# Mutating a nanobody against a FimD/PapC C-terminal domain

The nanobody covered a set of β-strands and adjoining loops on the FimD/PapC C-terminal domain-containing protein of Vitreoscilla massiliensis. This surface combined hydrophobic side chains and exposed backbone with both acidic and basic residues.

Target sequence: MAPYSGAAVKVKFETKRGYPVLISLAPEVSLPLGAEVLDENNEVVGMVGQGNQLYVRVSKVQGVLRIANAACKIVYDISDVSEQDQLIRLRGVCRNEEA

Starting nanobody: QVQLVESGGGLVQAGGSLRLSCAASGATSRIKITTWFRQAPGKEREFVAAVYFGLGETTYLPSVKGRFTISRDNAKNTVYLQMSSLKPEDTAVYYCGGLRRGVDSDPESVNYWGQGTQVTVSS

A model of the two together, with the target as the first chain:
Amino acid sequence: MAPYSGAAVKVKFETKRGYPVLISLAPEVSLPLGAEVLDENNEVVGMVGQGNQLYVRVSKVQGVLRIANAACKIVYDISDVSEQDQLIRLRGVCRNEEA
Amino acid sequence: QVQLVESGGGLVQAGGSLRLSCAASGATSRIKITTWFRQAPGKEREFVAAVYFGLGETTYLPSVKGRFTISRDNAKNTVYLQMSSLKPEDTAVYYCGGLRRGVDSDPESVNYWGQGTQVTVSS
């Protein structure tokens, strides 16, 4: 394949913005409003909002989240997503971590 | 398209064991999560266990954790649910579900369902 001489090689700009995700957790779980949501590296990726909604921006298409000071583990997979800037809406349940 | 076929159900006495299988065929690369649900008569489908194919993470309903183990055989495109220490309360039709994305517990997020396999635990 050779580009036409007047057609520049398309310059690709890679942006590392992560994936915005809204996770709505079942109402049977009482979560502290404003609690930090952490990734596997203990880095804050978001927070608990009203109505048991987690507002997060994750850097990986698969991962594990936990909520600070709560027994709440969330495993997710969004590897079917094609664009980083679309809000991804998921529904789920907290999984308690065993001590 | 994707087909999921459960097998391994049956009648077992309390305290016994069964291994369920969920064999996937077709465009199976679309499945990222396999989840087992169960449904007892007159009840809604209840999450039992899930395996996430990318990370290898597993999740369980609290009442089955320690008794059930979910696992995957990539070469056979098959997910297993090993059930031990069975109780009459585990009696249900067990369904496997395949998800293209999401979190494992929501039946409305399941993209592909199997036909179900009956598990009956007698006291």

All structures were computed, and every statement about binding is a prediction drawn from a modeled interface rather than a measurement. Residues are numbered sequentially along each chain, not by an antibody scheme. All mutations were in the nanobody, and each variant was built on the running best, initially the starting design.

## CDR3 and its neighbors on the target strands

The first variant paired Thr59→Met in CDR2 with Val103→Asp in CDR3. Thr59 had rested on target Val75 and Arg95, and Val103 on target Ile74, Tyr76 and Gly92. Predicted affinity fell sharply, and no reliable binding pose emerged. Burying a charge in a hydrophobic patch was a plausible cause, although the methionine may have contributed.

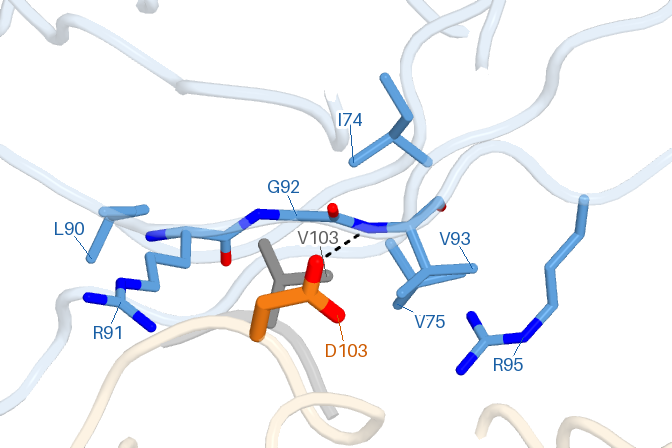
Val103→Asp near target Ile74, Leu90 and Gly92, with the old side chain in gray, the new one in orange and target residues in blue. Each close-up shows one of several predicted models, with close polar atoms joined by dashes; the text follows the consensus of the predictions, so the two can differ.

Arg101→Tyr replaced a CDR3 residue that had formed a salt bridge with target Asp80. This variant was expected to be a much weaker binder and could not be placed with confidence. As the only mutation, it suggested that a neutral, rigid ring was a poor substitute for a flexible cation beside this acidic loop.

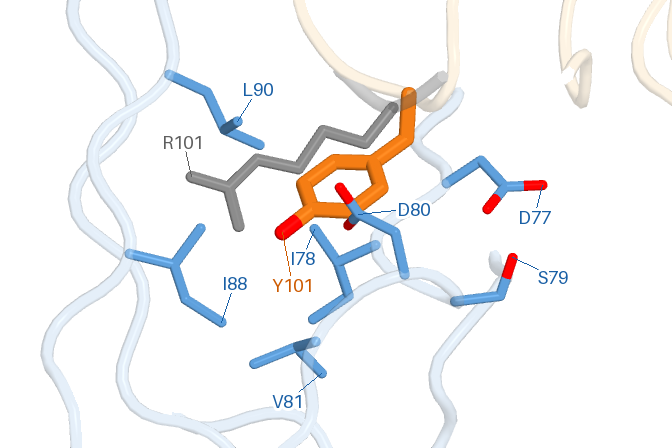
Arg101→Tyr laid onto the earlier design's pose, near target Asp80, Ile88 and Leu90.

Gly54→Ser and Asp104→Glu altered a CDR2 glycine that had grazed target Gln62 and Asp77, and a CDR3 aspartate salt-bridged to target Arg95. Predicted affinity decreased, and the pose was uncertain. Because the charge was preserved, the cost may have come from glutamate's extra length or the loss of glycine's backbone freedom.

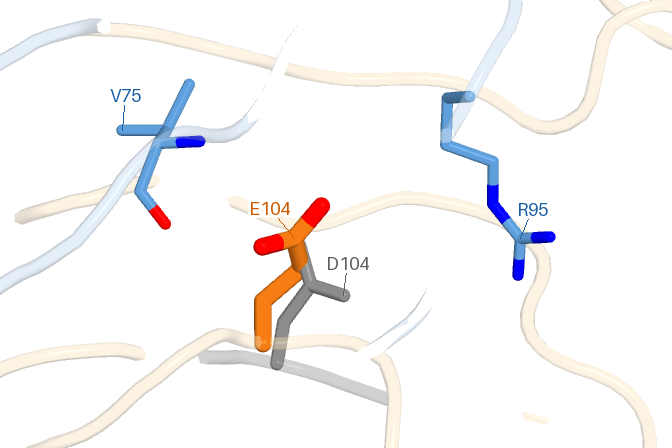
Asp104→Glu beside target Val75 and Arg95.

Asp104→Trp changed the same partner of target Arg95, while Ser105→Asn replaced a residue hydrogen-bonded to the backbone of target Val93. Predicted affinity fell steeply. No dependable contacts could be assigned, but two larger side chains may have crowded this stretch of CDR3.

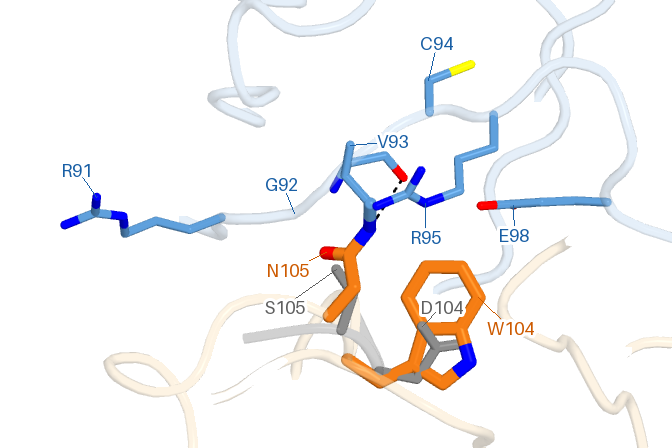
Asp104→Trp and Ser105→Asn near target Gly92, Val93 and Arg95.

Lys32→Gln, Tyr52→Arg and Gly102→Thr spanned all three CDRs. Lys32 had touched target Asp77, and Gly102 had shared a backbone-to-backbone hydrogen bond with it. Tyr52 had lain across target Val75, Tyr76 and Asp77, hydrogen-bonding to the Val75 backbone. A far weaker binder was expected, with no settled pose. Losing the ring or adding a branched side chain at the backbone pairing could each have disturbed the fit to this strand.

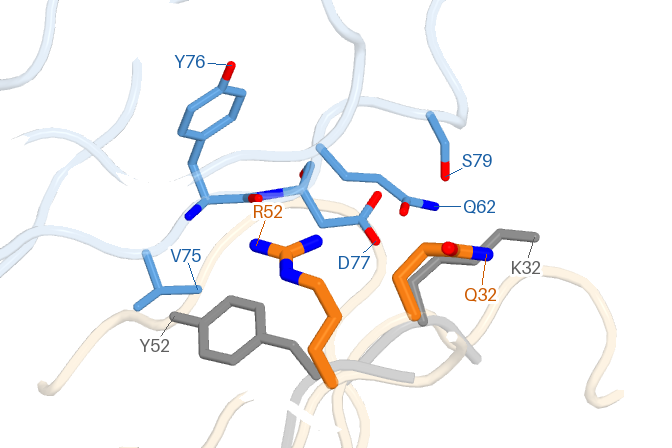
Lys32→Gln and Tyr52→Arg laid onto the earlier design's pose, near target Val75, Tyr76 and Asp77.

## Around target Arg95 and Arg91

Asp104→Ser, made alone, put a small polar residue in place of the salt-bridge partner of target Arg95. Predicted affinity was essentially unchanged, and the mutation was not kept. Ser104 made no stable target contact, while nanobody Arg101 gained a salt bridge to target Asp85. The Arg95 bridge therefore appeared dispensable, or at least open to compensation.

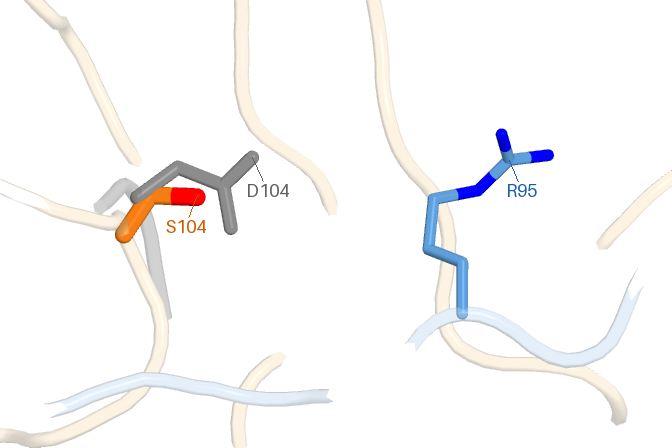
Asp104→Ser opposite target Arg95.

Asp106→Trp replaced a CDR3 residue that had lain against target Arg91 and paired with its charge. Predicted affinity stayed about level, leaving the running best in place. Trp106 contacted target Ala26, Arg91 and Gly92 and hydrogen-bonded to the backbone of the latter two. Nanobody Arg100 took over the bridge to target Asp80 from Arg101, and Ser105 lost its hydrogen bond to target Val93, so gains and losses may have canceled.

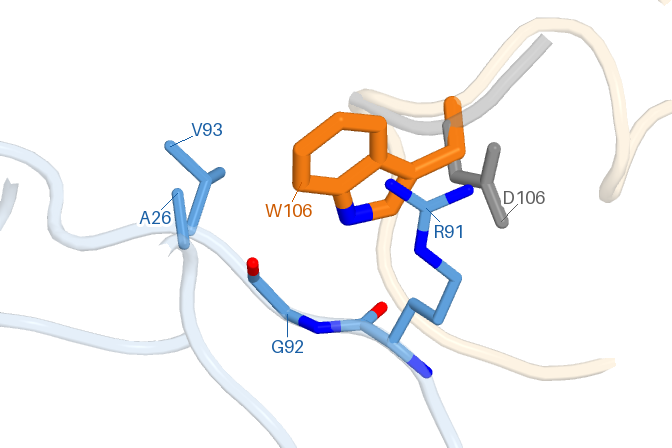
Asp106→Trp among target Ala26, Arg91, Gly92 and Val93.

Thr59→Gly and Asp104→Leu changed two residues that had contacted target Arg95, the threonine also touching target Val75. Predicted affinity decreased greatly, and the model gave no trustworthy pose. Since serine had been tolerated at 104, the missing salt bridge was an unlikely sole cause. Lost packing at 59, or a bulky nonpolar group beside the arginine, seemed more plausible.

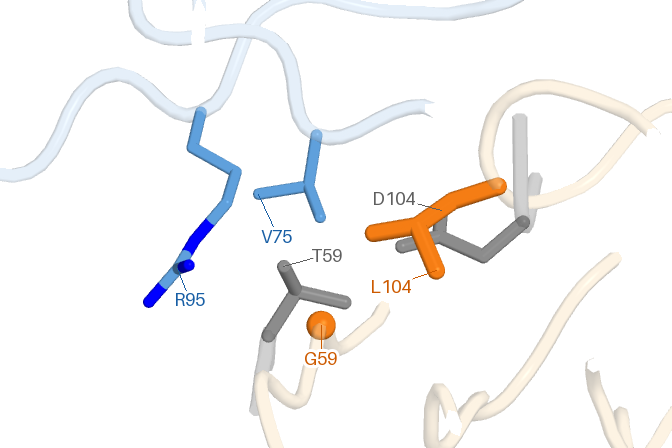
Thr59→Gly and Asp104→Leu beside target Val75 and Arg95.

## CDR2 and the flanks of the interface

Leu55→Ile changed a CDR2 residue seated on target Gln62 and Gly63, and Asp106→Gln neutralized a partner of target Arg91. Predicted affinity rose, and this variant became the running best. Ile55 kept the same neighbors, Gln106 hydrogen-bonded to Arg91, and nanobody Glu108 lost its own salt bridge to that residue. These contacts did not readily explain the gain, and neither mutation was isolated.

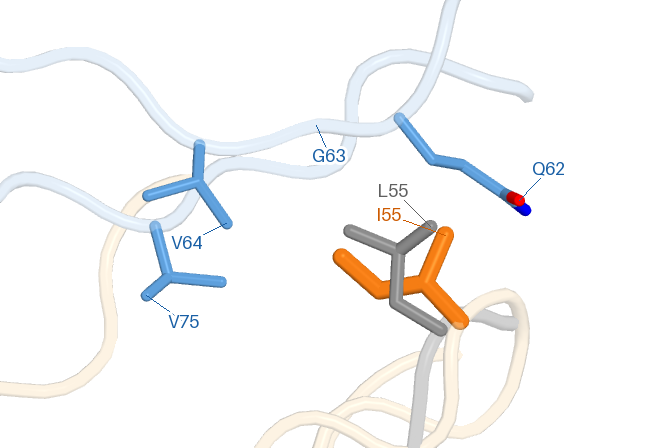
Leu55→Ile near target Gln62, Gly63 and Val64.

Ile33→Ser in CDR1 was combined with Tyr52→Arg and Gly54→Glu. Ile33 had touched target Asp77, Tyr52 had covered target Val75 and Tyr76, and Gly54 had brushed target Gln62 and Asp77. The result was expected to be a much weaker binder, and its placement was unreliable. Hydrophobic packing was probably lost, and Asp77 may have repelled the new glutamate.

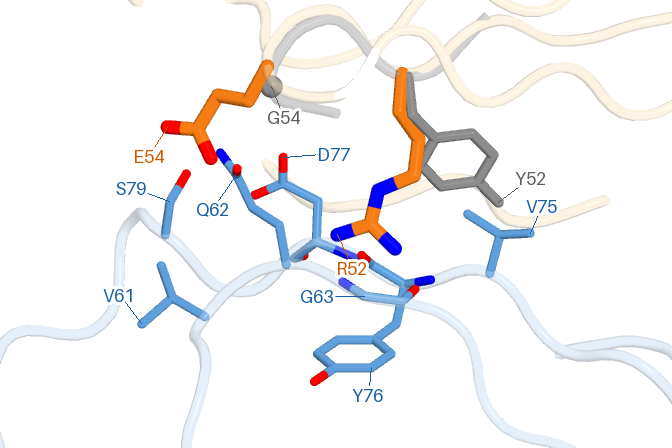
Tyr52→Arg and Gly54→Glu laid onto the earlier design's pose, near target Gln62, Val75 and Asp77.

Tyr52→Ile and Ile55→Tyr swapped two CDR2 side chains, the first from against target Val75 and Tyr76, the second from against target Gln62 and Gly63. A large fall in predicted affinity followed, without a well-defined complex. Composition was unchanged, which pointed to shape: a flat ring may have been needed at 52, or too bulky at 55.

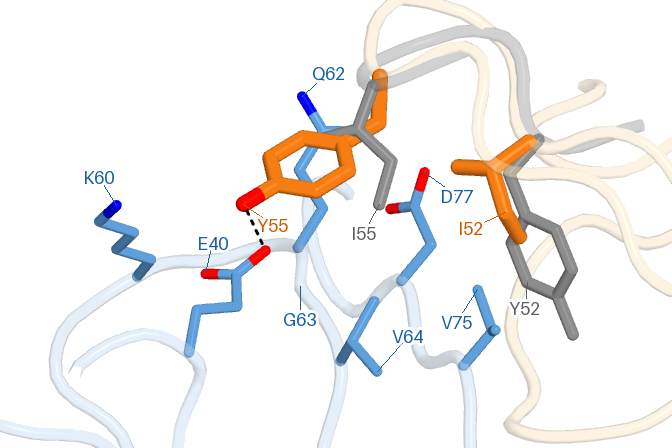
Tyr52→Ile and Ile55→Tyr near target Gln62, Gly63 and Val75.

Lys32→Arg, Gly54→Thr and Ser109→Trp each enlarged a peripheral residue. Lys32 had leaned on target Asp77, Gly54 had skimmed target Gln62 and Asp77, and Ser109 in CDR3 had just reached target Arg91. Predicted affinity decreased sharply, leaving no firm contacts to interpret. Every replacement of Gly54 had accompanied a decrease, consistent with a need for glycine, although none was made alone.

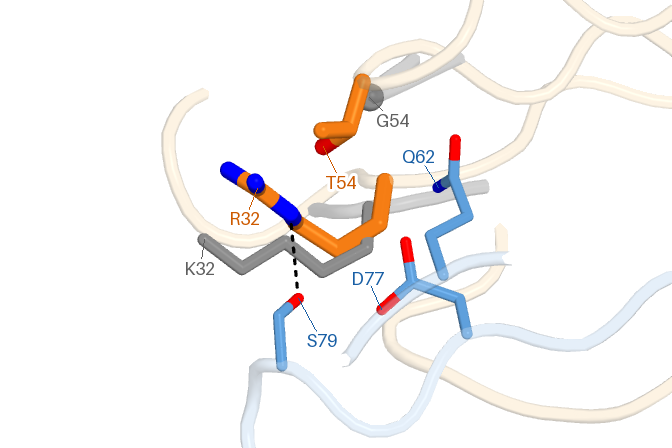
Lys32→Arg and Gly54→Thr near target Gln62, Asp77 and Ser79.

## Hydrophobic contacts on the strands

Val103→Pro changed the CDR3 residue lying on target Ile74, Tyr76 and Gly92. Predicted affinity increased, and proline was carried into the running best. Pro103 contacted target Ile74, Leu90 and Gly92; nanobody Arg101 also reached Leu90, while Ile33 lost contact with target Asp77. The compact nonpolar ring probably suited this patch and may have stiffened the loop next to the Gly102 backbone pairing.

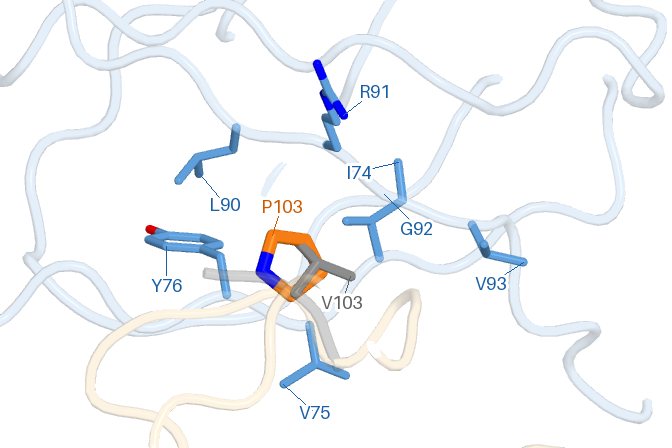
Val103→Pro among target Ile74, Tyr76, Leu90 and Gly92.

Ile55→Leu was paired with Glu57→Leu in CDR2. Ile55 had sat on target Gln62 and Gly63, with a backbone hydrogen bond to Gln62. Glu57 had lain across target Val64 and Val75 and formed a salt bridge with target Lys73. Predicted affinity fell heavily, and no convincing pose was found. Leucine at 55 had been compatible with the starting interface, so losing the glutamate's charge was the likelier cause.

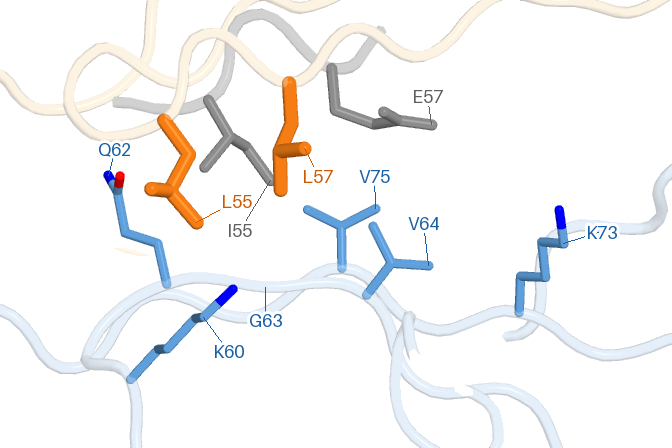
Ile55→Leu and Glu57→Leu near target Gln62, Val64 and Lys73.

## Along target Arg91, Gly92 and Val93

Gln106→Tyr, Glu108→Asp and Ser109→Asp changed CDR3 residues that had no persistent target contact in the running best. The variant was expected to be a stronger binder, and all three mutations were kept. Tyr106 lay along target Arg91, Gly92 and Val93 and hydrogen-bonded to the Gly92 backbone. Asp109 formed a salt bridge with Arg91, Asp108 only grazed it, and nanobody Ser105 regained its hydrogen bond to the Val93 backbone. Since tryptophan alone at 106 had been neutral, aromatic packing may have helped only in combination with nearby changes.

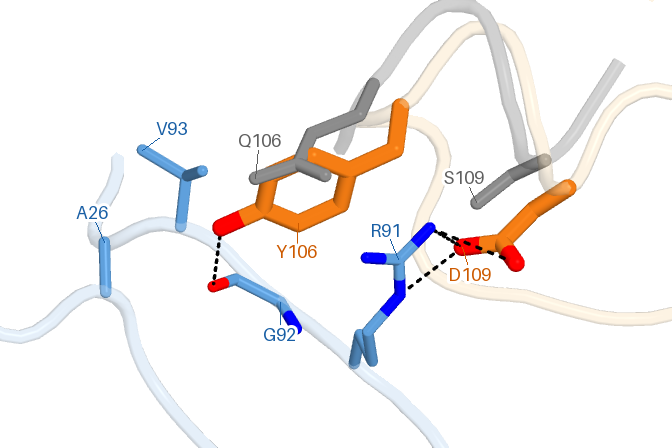
Gln106→Tyr and Ser109→Asp near target Arg91, Gly92 and Val93.

Arg100→Lys and Asp109→Gln altered a CDR3 contact with target Asp80 and the salt bridge to target Arg91, respectively. Predicted affinity hardly moved, and neither was retained. Lys100 only brushed Asp80, Gln109 hydrogen-bonded to the Arg91 backbone, and nanobody Pro103 lost contact with target Ile74. Possibly in compensation, nanobody Asp108 took over the Arg91 salt bridge and Tyr52 reached target Asp77.

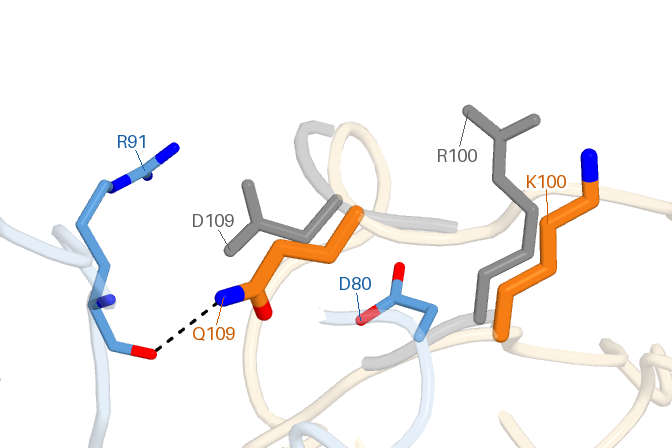
Arg100→Lys and Asp109→Gln with target Asp80 and Arg91.

Tyr52→Phe, Phe53→Leu and Ser105→Gln were made together. Tyr52 had covered target Val75 and Tyr76 and hydrogen-bonded to the Val75 backbone, whereas Phe53 had no lasting contact. Ser105 had touched target Gly92 and hydrogen-bonded to target Arg95 and the Val93 backbone. Predicted affinity remained similar, so the running best stood. Phe52 covered target Val75 through Asp77, Leu53 stayed unengaged, and Gln105 touched only Val93. Nanobody Thr59 and Tyr106 lost their contacts with Val75 and Val93, respectively. The ring at 52 thus seemed to matter more than its hydroxyl.

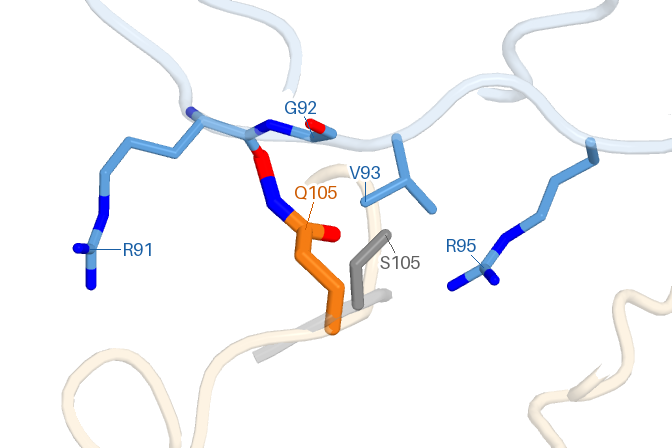
Ser105→Gln near target Gly92, Val93 and Arg95.

## The whole interface

The best design overall carried Leu55→Ile, Val103→Pro, Asp106→Tyr, Glu108→Asp and Ser109→Asp. It was expected to be a far stronger binder than the starting nanobody, and its interface was modeled with confidence.

Final sequence: QVQLVESGGGLVQAGGSLRLSCAASGATSRIKITTWFRQAPGKEREFVAAVYFGIGETTYLPSVKGRFTISRDNAKNTVYLQMSSLKPEDTAVYYCGGLRRGPDSYPDDVNYWGQGTQVTVSS

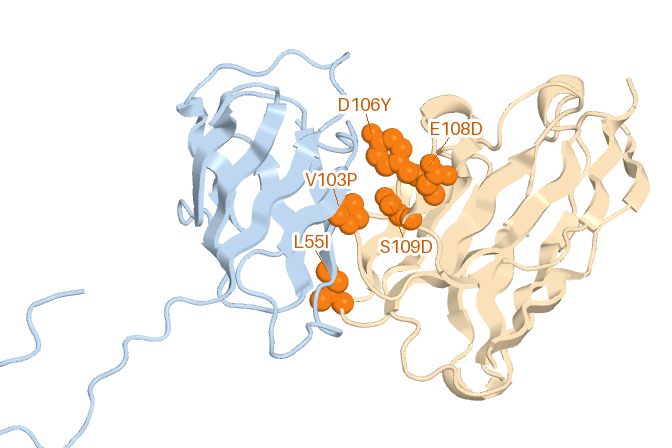
The final complex, with the target in pale blue, the nanobody in pale orange and side chains that differ from the start as orange spheres.

The predictions favored a nanobody that followed the target's strands closely. At the center, this meant an aromatic ring at 52 over target Val75 and Tyr76, glycine at 102 paired with the backbone of target Asp77, and proline at 103 against target Ile74 and Leu90. Proline was the only gain traced to a single mutation. Around this core, the favored design had isoleucine at 55, threonine at 59, glutamate at 57 facing target Lys73, and arginine at 101 near target Asp80 and Leu90. Tyrosine at 106 and an acidic residue at 108 or 109 engaged target Arg91.

The predictions tolerated serine at 104 but disfavored tyrosine at 101. With less certainty, because the mutations came in groups, they also argued against a charge at 103, a nonaromatic residue at 52, any replacement of Gly54, loss of the acid at 57, and bulky hydrophobic side chains at 104.